User: The target is a DUF503 domain-containing protein from Dactylosporangium: MYTGTAVFDLLLPDDSRSLKAKRSYVRPLIAYLRKFEVSVAEVGALDLTGRTEVGIAVVAAEAAHVREVLDTCERAVAGRPEFELLSVRRRLHGGDDE
The starting antibody Fv is: VH: QVQLQESGPGLVKPSETLSLTCTVSGGSGILSGYIWGWIRQPPGKGLEWIGSIYDNGMTKYNPSLKSRVTISVDTSKNQFSLKMNSMTAADTAVYYCARIGIGSIYGDGRPYVKFFEYWGQGTLVTVSS VL: QSALTQPPSVSGAPGQRVAISCTGSSANIGAGSPVHWYQQLPRTAPKLLIYGTNIRPSGVPDRFSGSQSGTSASLVITGLQPEDEADYFCQSFDRSLRAYVFGTGTKVTVL

Modelled complex:
Amino acid sequence: MYTGTAVFDLLLPDDSRSLKAKRSYVRPLIAYLRKFEVSVAEVGALDLTGRTEVGIAVVAAEAAHVREVLDTCERAVAGRPEFELLSVRRRLHGGDDE
Amino acid sequence: QVQLQESGPGLVKPSETLSLTCTVSGGSGILSGYIWGWIRQPPGKGLEWIGSIYDNGMTKYNPSLKSRVTISVDTSKNQFSLKMNSMTAADTAVYYCARIGIGSIYGDGRPYVKFFEYWGQGTLVTVSS
Amino acid sequence: QSALTQPPSVSGAPGQRVAISCTGSSANIGAGSPVHWYQQLPRTAPKLLIYGTNIRPSGVPDRFSGSQSGTSASLVITGLQPEDEADYFCQSFDRSLRAYVFGTGTKVTVL
């Protein structure tokens, strides 16, 4: 069993000046990422109106499938023009544990 | 290798709309996971990013120009276009189209980079009455 | 686009070393945004020279190198050659302007 995670560090549009405005940008991104069958949530910069960190997690039997899903999500986030993707932090955990 | 070629009028009257087209040839075409952009250079001066279009059709514009700019794509012709309203003499420049490269350059926590990978030859647009 | 400032010109004899500075701010280079460099030969379009601070695309000679520290970046040309006579522009992302910004440009003259 292999588990993969990614954290996307994002700059929001300049009109994101309240947490309500931020939510209107972040919620569609989260909904879109869920289509790739990952667990997804805002995981950082929660009190900032102009920044966010969105985390995803996926589990699969093969490490190659985990990487493929993380790559797909990364490309999807990088292609959203309303955000600027500032950094990506990925981790892969696994082995034949059970 | 990908090639880009700008086309459009070289002369525009003040207050009118500039319309330019970039034709993409070679490579995998326009919707192959790349971002496409417009940059301009006033004669003898520096470069200014105008805006970009993503493979999903969404656009991002320089905030200083956003109110006057529209970028669009025609995938059937492998073309993307720039329209800029309310042209003035200050808009006289060479206009370039470009392909934007994307990548991560370091390990976890790394900066994500976007850079202007391939450029067209440029087309001079003069705004004059 | 004065977010990134470069010296207007630098010069050197063939074989010498020249360096071009690119001075930014805490909103761009100082925030960790990588710097890219473009060479523009006379009457031609810009060409990518360095991306990601120090990475040379295929076909760019190793006499070109880049670095970045604090709020500034530098392009170094060693073994200067006559064909290096061109304008050089740095470029980065500015988090405050939310725009890709270019430096003011540096003309390199080979003596």
Where do they meet?

Reply: The site spans the target's E84 to R91 strand, the helix carrying E74, and the stretch from L11 to D14. CDR-H3 runs along the strand, CDR-H2 sits by P81, and CDR-L3 covers L11. Numbering is sequential along each chain, and residues without a VH or VL label are the target's. All structures and effects here are computed predictions, with no binding measured.

User: Is the first step an upgrade: VH D to Y at position 108, VH Y to N at 112, and VL R to A at 98?

Reply: No, a large predicted downgrade, with no reliable pose. VH Y112 lies against E74, A78, L85 and V88, while VL R98 grips L11 through D14. Shrinking both plausibly weakens two footholds at once.

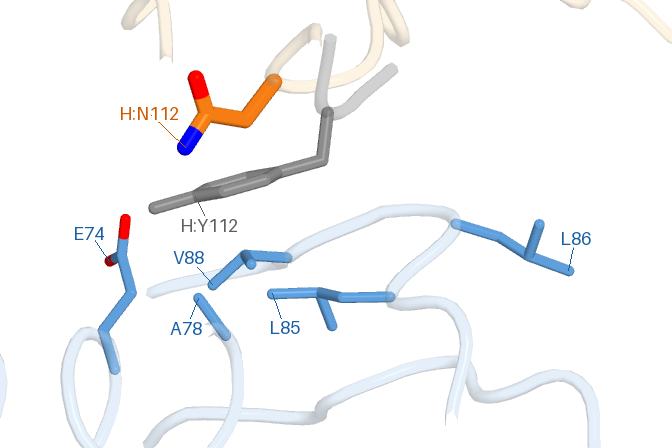
VH Y to N at 112, overlaid on the earlier pose near E74, L85 and V88, with the old side chain gray, the new orange and target residues blue. In every panel, a dashed line is a polar contact in that particular model; the text follows the consensus of the predictions, so the two can differ.

User: Does binding get worse or better with VH Y to T at position 54 and VL R to Y at 98?

Reply: Worse, most likely, and the pose is uncertain. VH Y54 covers G79 and P81, which threonine may struggle to span. Tyrosine also lacks the flexible reach VL R98 uses to hydrogen-bond with the L12 backbone.

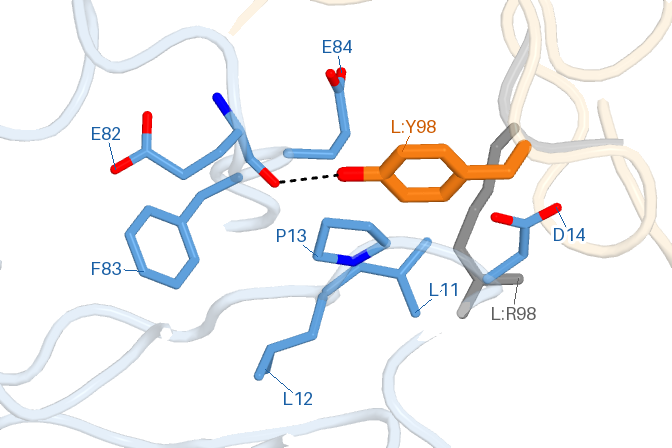
VL R to Y at 98, near target L11 to D14.

User: Assess the affinity with VH P to I at position 111 and VL F to L at 93.

Reply: A large gain is predicted, making this the current lead. VH I111 only grazes L86 and S87, and VL L93 keeps phenylalanine's contacts with L11 and E84. Elsewhere, salt bridges appear from VH R110 to E74 and VH K66 to D14. The Fv may seat better, though neither edit can take sole credit.

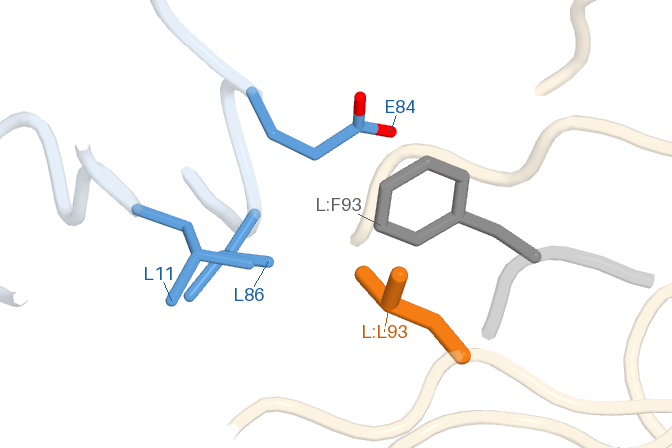
VL F to L at 93, beside target L11, E84 and L86.

User: Is VH I to A at position 30, with VH R to Y at 110, an upgrade?

Reply: No, a steep downgrade in the prediction. VH position 30 stays clear of the target. VH Y110 keeps the backbone hydrogen bond to V88 and rests against it, but gives up the E74 salt bridge. VL L93 also leaves L11, so the harm may extend beyond CDR-H3.

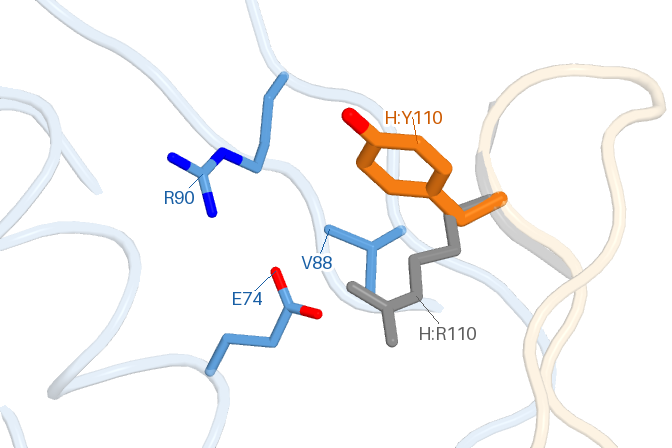
VH R to Y at 110, with target E74, V88 and R90.

User: Worse or better with VH Y to H at position 112 and VH K to G at 114?

Reply: Much worse, most likely; no dependable pose emerges. In the current lead, VH Y112 hydrogen-bonds to E74 and VH K114 pairs with E84. Glycine removes that positive charge and may loosen the loop.

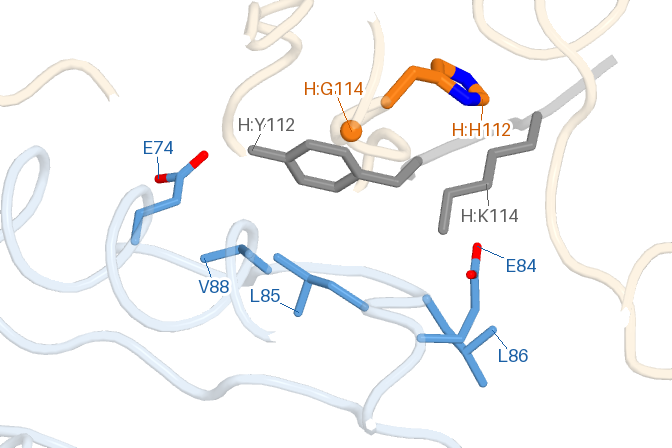
VH Y to H at 112 and K to G at 114, near target E74 and E84 to L86.

User: Assess VH Y to I at position 112 with VL R to G at 95.

Reply: It is likely to lose affinity. VH I112 retains L85 and the backbone bond to L86, but not E74 or V88. VL G95 escapes a like charge at R51, yet gives up arginine's packing on L11 and L86. That long side chain may be worth the repulsion.

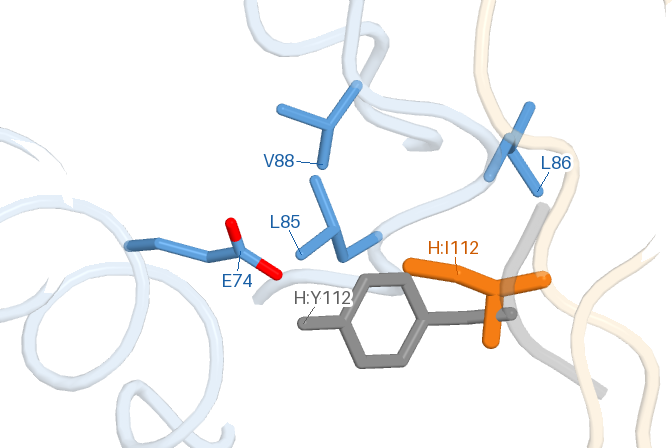
VH Y to I at 112, with target E74, L85, L86 and V88.

User: Is VH Y to T at position 54, with VH I back to P at 111, an upgrade?

Reply: No, a major predicted downgrade. VH T54 still meets P81, but the pose shifts. The backbone bonds from VH R110 to V88 and VH Y112 to L86 disappear, as does the E74 salt bridge. Losing that pairing along the strand probably matters most.

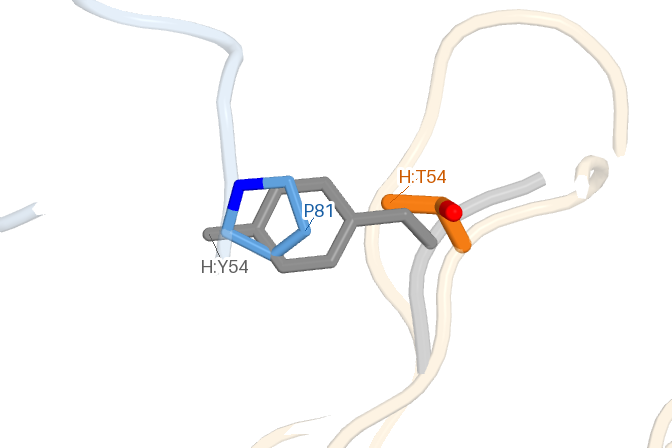
VH Y to T at 54 beside target P81, with the old binder laid onto the new pose.

User: Does binding get worse or better with VH R to G at position 110 and VL Y to F at 100?

Reply: Most likely far worse, and the Fv cannot be placed with confidence. Glycine cannot pair with E74, and phenylalanine lacks the hydroxyl VL Y100 offers E84, so both acids would lose a partner.

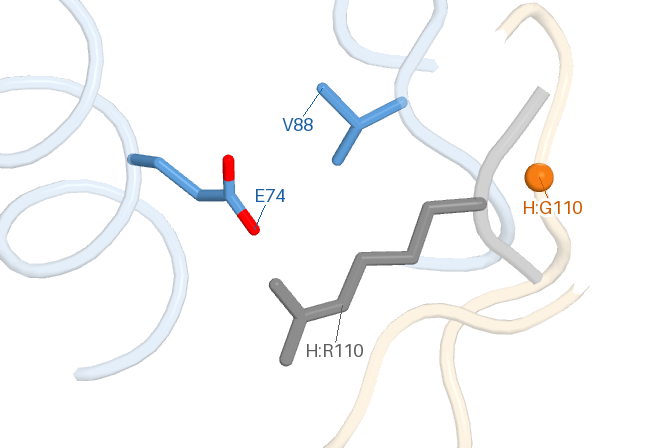
VH R to G at 110, near target E74 and V88.

User: Assess VH D to Q at position 108 with VH R to M at 110.

Reply: Expect a large loss of affinity. VH Q108 drops a faint contact with R89, and VH M110 keeps the V88 backbone bond without the E74 salt bridge. CDR-L3 also loses contacts with L11 and P13, suggesting a wider loosening.

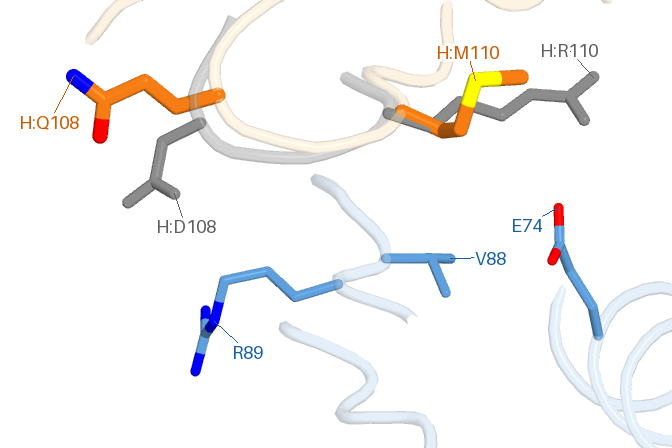
VH R to M at 110 and D to Q at 108, with target E74, V88 and R89.

User: Is it an upgrade to change VH Y to V at position 112, VH V to P at 113, and VL L to F at 93?

Reply: No, it is predicted to be far weaker, without a trustworthy pose. VH V113 has no steady target contact, but proline there could distort the backbone beside the bond to L86. The other edits cloud that inference.

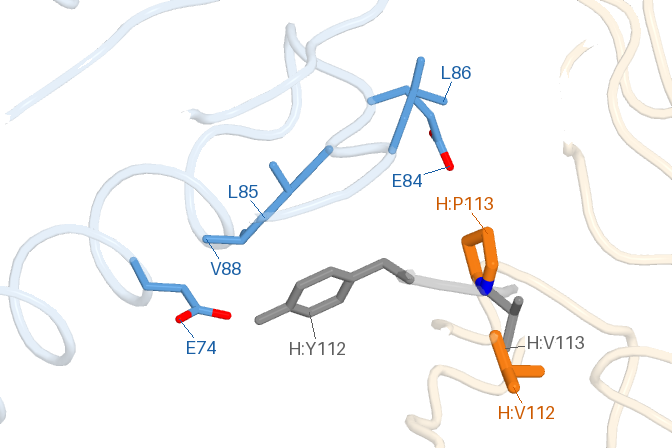
VH Y to V at 112 and V to P at 113, overlaid on the earlier pose near target E74 and E84 to L86.

User: Worse or better with VH Y to I at position 54, VH R to F at 110, and VL R to M at 98?

Reply: Much worse, most likely. VH I54 still touches P81, but VH F110 forfeits the E74 salt bridge. VL M98 touches more of the target, adding F83 and E84, yet cannot make arginine's hydrogen bonds to the L12, P13 and S16 backbone. Extra packing apparently fails to compensate.

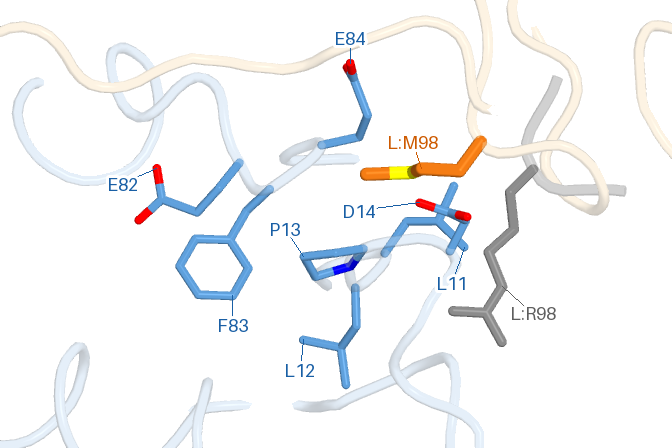
VL R to M at 98, with target L11 to D14 and E82 to E84.

User: Assess VH R to L at position 110 with VH K to R at 114.

Reply: Predicted affinity roughly holds, and the current lead stays. VH L110 keeps the V88 backbone bond, and VH R114 still rests on E84. Salt bridges to both E74 and E84 vanish, and the contacts do not explain why that is tolerated. The E74 bridge alone therefore seems insufficient to account for the earlier losses.

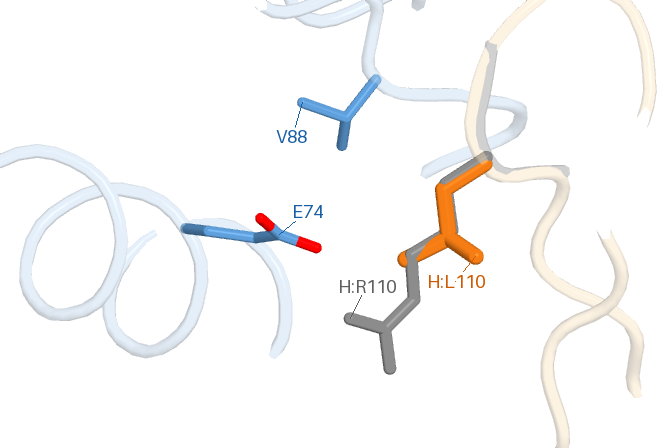
VH R to L at 110, beside target E74 and V88.

User: Is VH T to A at position 59, with VH G to P at 109, an upgrade?

Reply: Yes, a predicted upgrade, and both carry forward. VH position 59 remains off the target. Where glycine only brushes V88 and R89, VH P109 sits against S87 and R89. Its ring adds surface and may stiffen the loop, making it the likelier contributor.

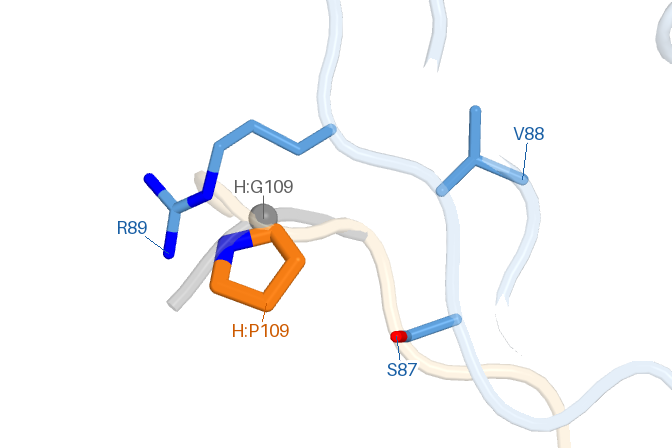
VH G to P at 109, along target S87 to R89.

User: Worse or better with VH P back to G at position 109 and VH Y to T at 112?

Reply: Far worse, most likely. VH G109 surrenders the packing on S87 and R89. VH T112 keeps L85 and the L86 backbone bond but loses E74 and V88. A floppier loop with less nonpolar surface may hold the strand poorly.

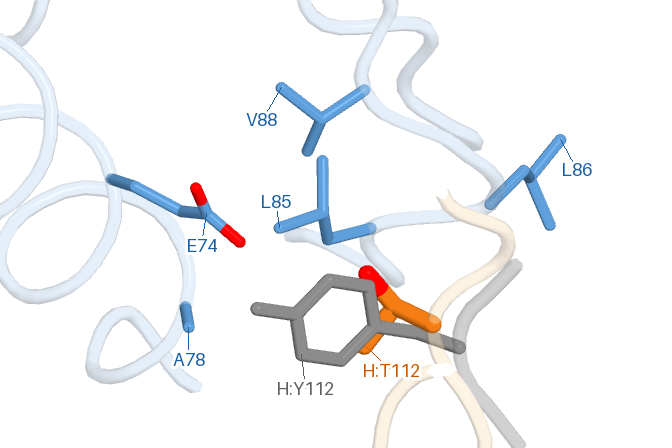
VH Y to T at 112, near target E74, L85, L86 and V88.

User: Assess VH M to G at position 58 with VL L to F at 93.

Reply: It is likely to lose much affinity. VH M58 covers P81 and E82, whereas glycine scarcely reaches P81, and nearby VH K60 loses contacts too. VL F93 meets the same L11 and E84 as leucine, so the stripped CDR-H2 patch is the more visible suspect.

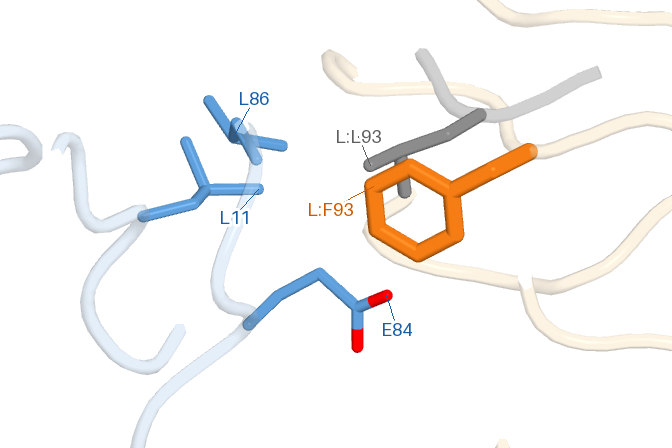
VL L to F at 93, with target L11, E84 and L86.

User: Is it an upgrade to change VH Y to M at position 54, Y to W at 106, and I to P at 111?

Reply: No, more of a sidegrade in the prediction, so none is kept. VH M54 trades packing on P81 for light contact with G79 and P81, VH W106 makes no steady contact, and VH P111 skims the strand as isoleucine does. Proline seems tolerable in this combination.

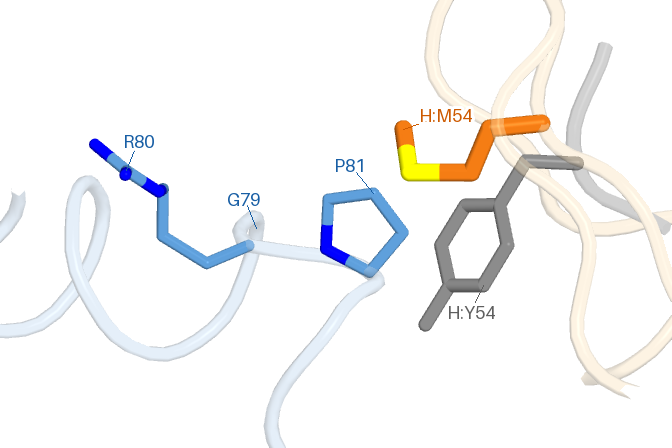
VH Y to M at 54, beside target G79 to P81.

User: Worse or better with VH D to M at position 108 and VL R to H at 98?

Reply: Worse, most likely. In the current lead, VH D108 forms salt bridges with R89 and R91, while methionine merely rests on R89. The shorter VL H98 keeps the L12 backbone bond but loses those to P13 and S16. Either loss could contribute.

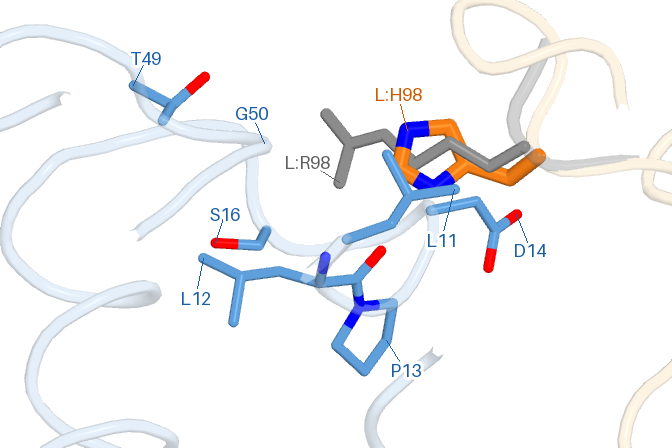
VL R to H at 98, with target L11 to D14, S16 and G50.

User: Assess VH Y to M at position 54, Y to W at 106, and Y to V at 112.

Reply: It is likely to gain affinity, and becomes the current lead. VH M54 settles on G79 instead of P81, and VH W106 stays off the target. VH V112 gives up E74 and V88 but nestles against L85 and L86, keeping the backbone bond, while VH R110 now packs on V88. Valine suits strand geometry, which may help. The sidegrade shares the first two edits, but also differs at VH position 111, so valine's part is not isolated.

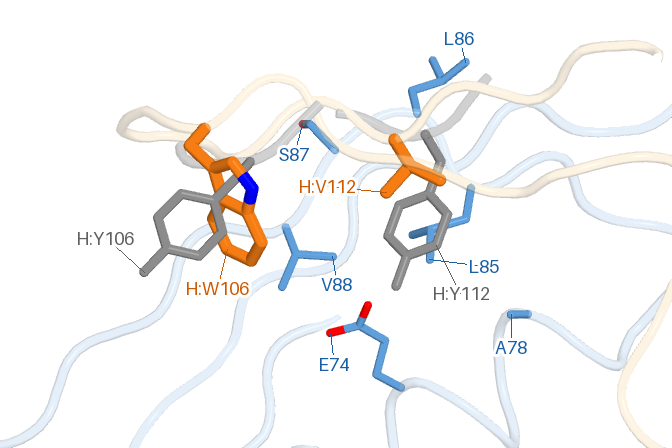
VH Y to V at 112 and Y to W at 106, with target E74, A78 and L85 to V88.

User: Which design comes out best, and what does this target want?

Reply: That last design, predicted to bind far better than the start, with a confidently modelled interface: VH: QVQLQESGPGLVKPSETLSLTCTVSGGSGILSGYIWGWIRQPPGKGLEWIGSIMDNGMAKYNPSLKSRVTISVDTSKNQFSLKMNSMTAADTAVYYCARIGIGSIWGDPRIVVKFFEYWGQGTLVTVSS VL: QSALTQPPSVSGAPGQRVAISCTGSSANIGAGSPVHWYQQLPRTAPKLLIYGTNIRPSGVPDRFSGSQSGTSASLVITGLQPEDEADYFCQSLDRSLRAYVFGTGTKVTVL

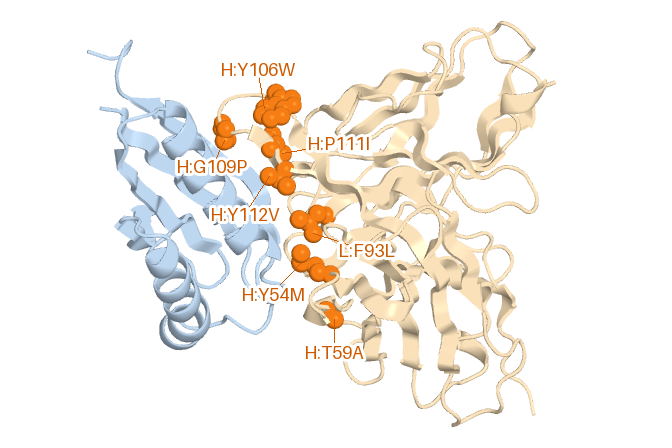
The final complex, with the target pale blue, the binder pale orange and side chains differing from the start as orange spheres.

The predictions favor a CDR-H3 paired with the target's strand, through backbone bonds from VH position 110 to V88 and VH position 112 to L86. They favor proline at VH 109, aspartate at VH 108 facing R89 and R91, and a hydrophobic side chain at VH 112, where valine suffices in the final setting. Arginine at VH 110 is the best-supported choice, though leucine is tolerated alongside VH R114.

Around E84, they favor VH K60, VH K114 and the hydroxyl of VL Y100, with leucine at VL 93. VH M54 and VH M58 cover G79 and P81, VL R95 lies over L11 and L86, and VL R98 supplies hydrogen bonds to the loop backbone.

They argue against cutting contact residues down to glycine, replacing VL R98, placing aromatics at VH 110, or disturbing the strand pairing. Every edit comes paired with others, so these preferences remain inferences.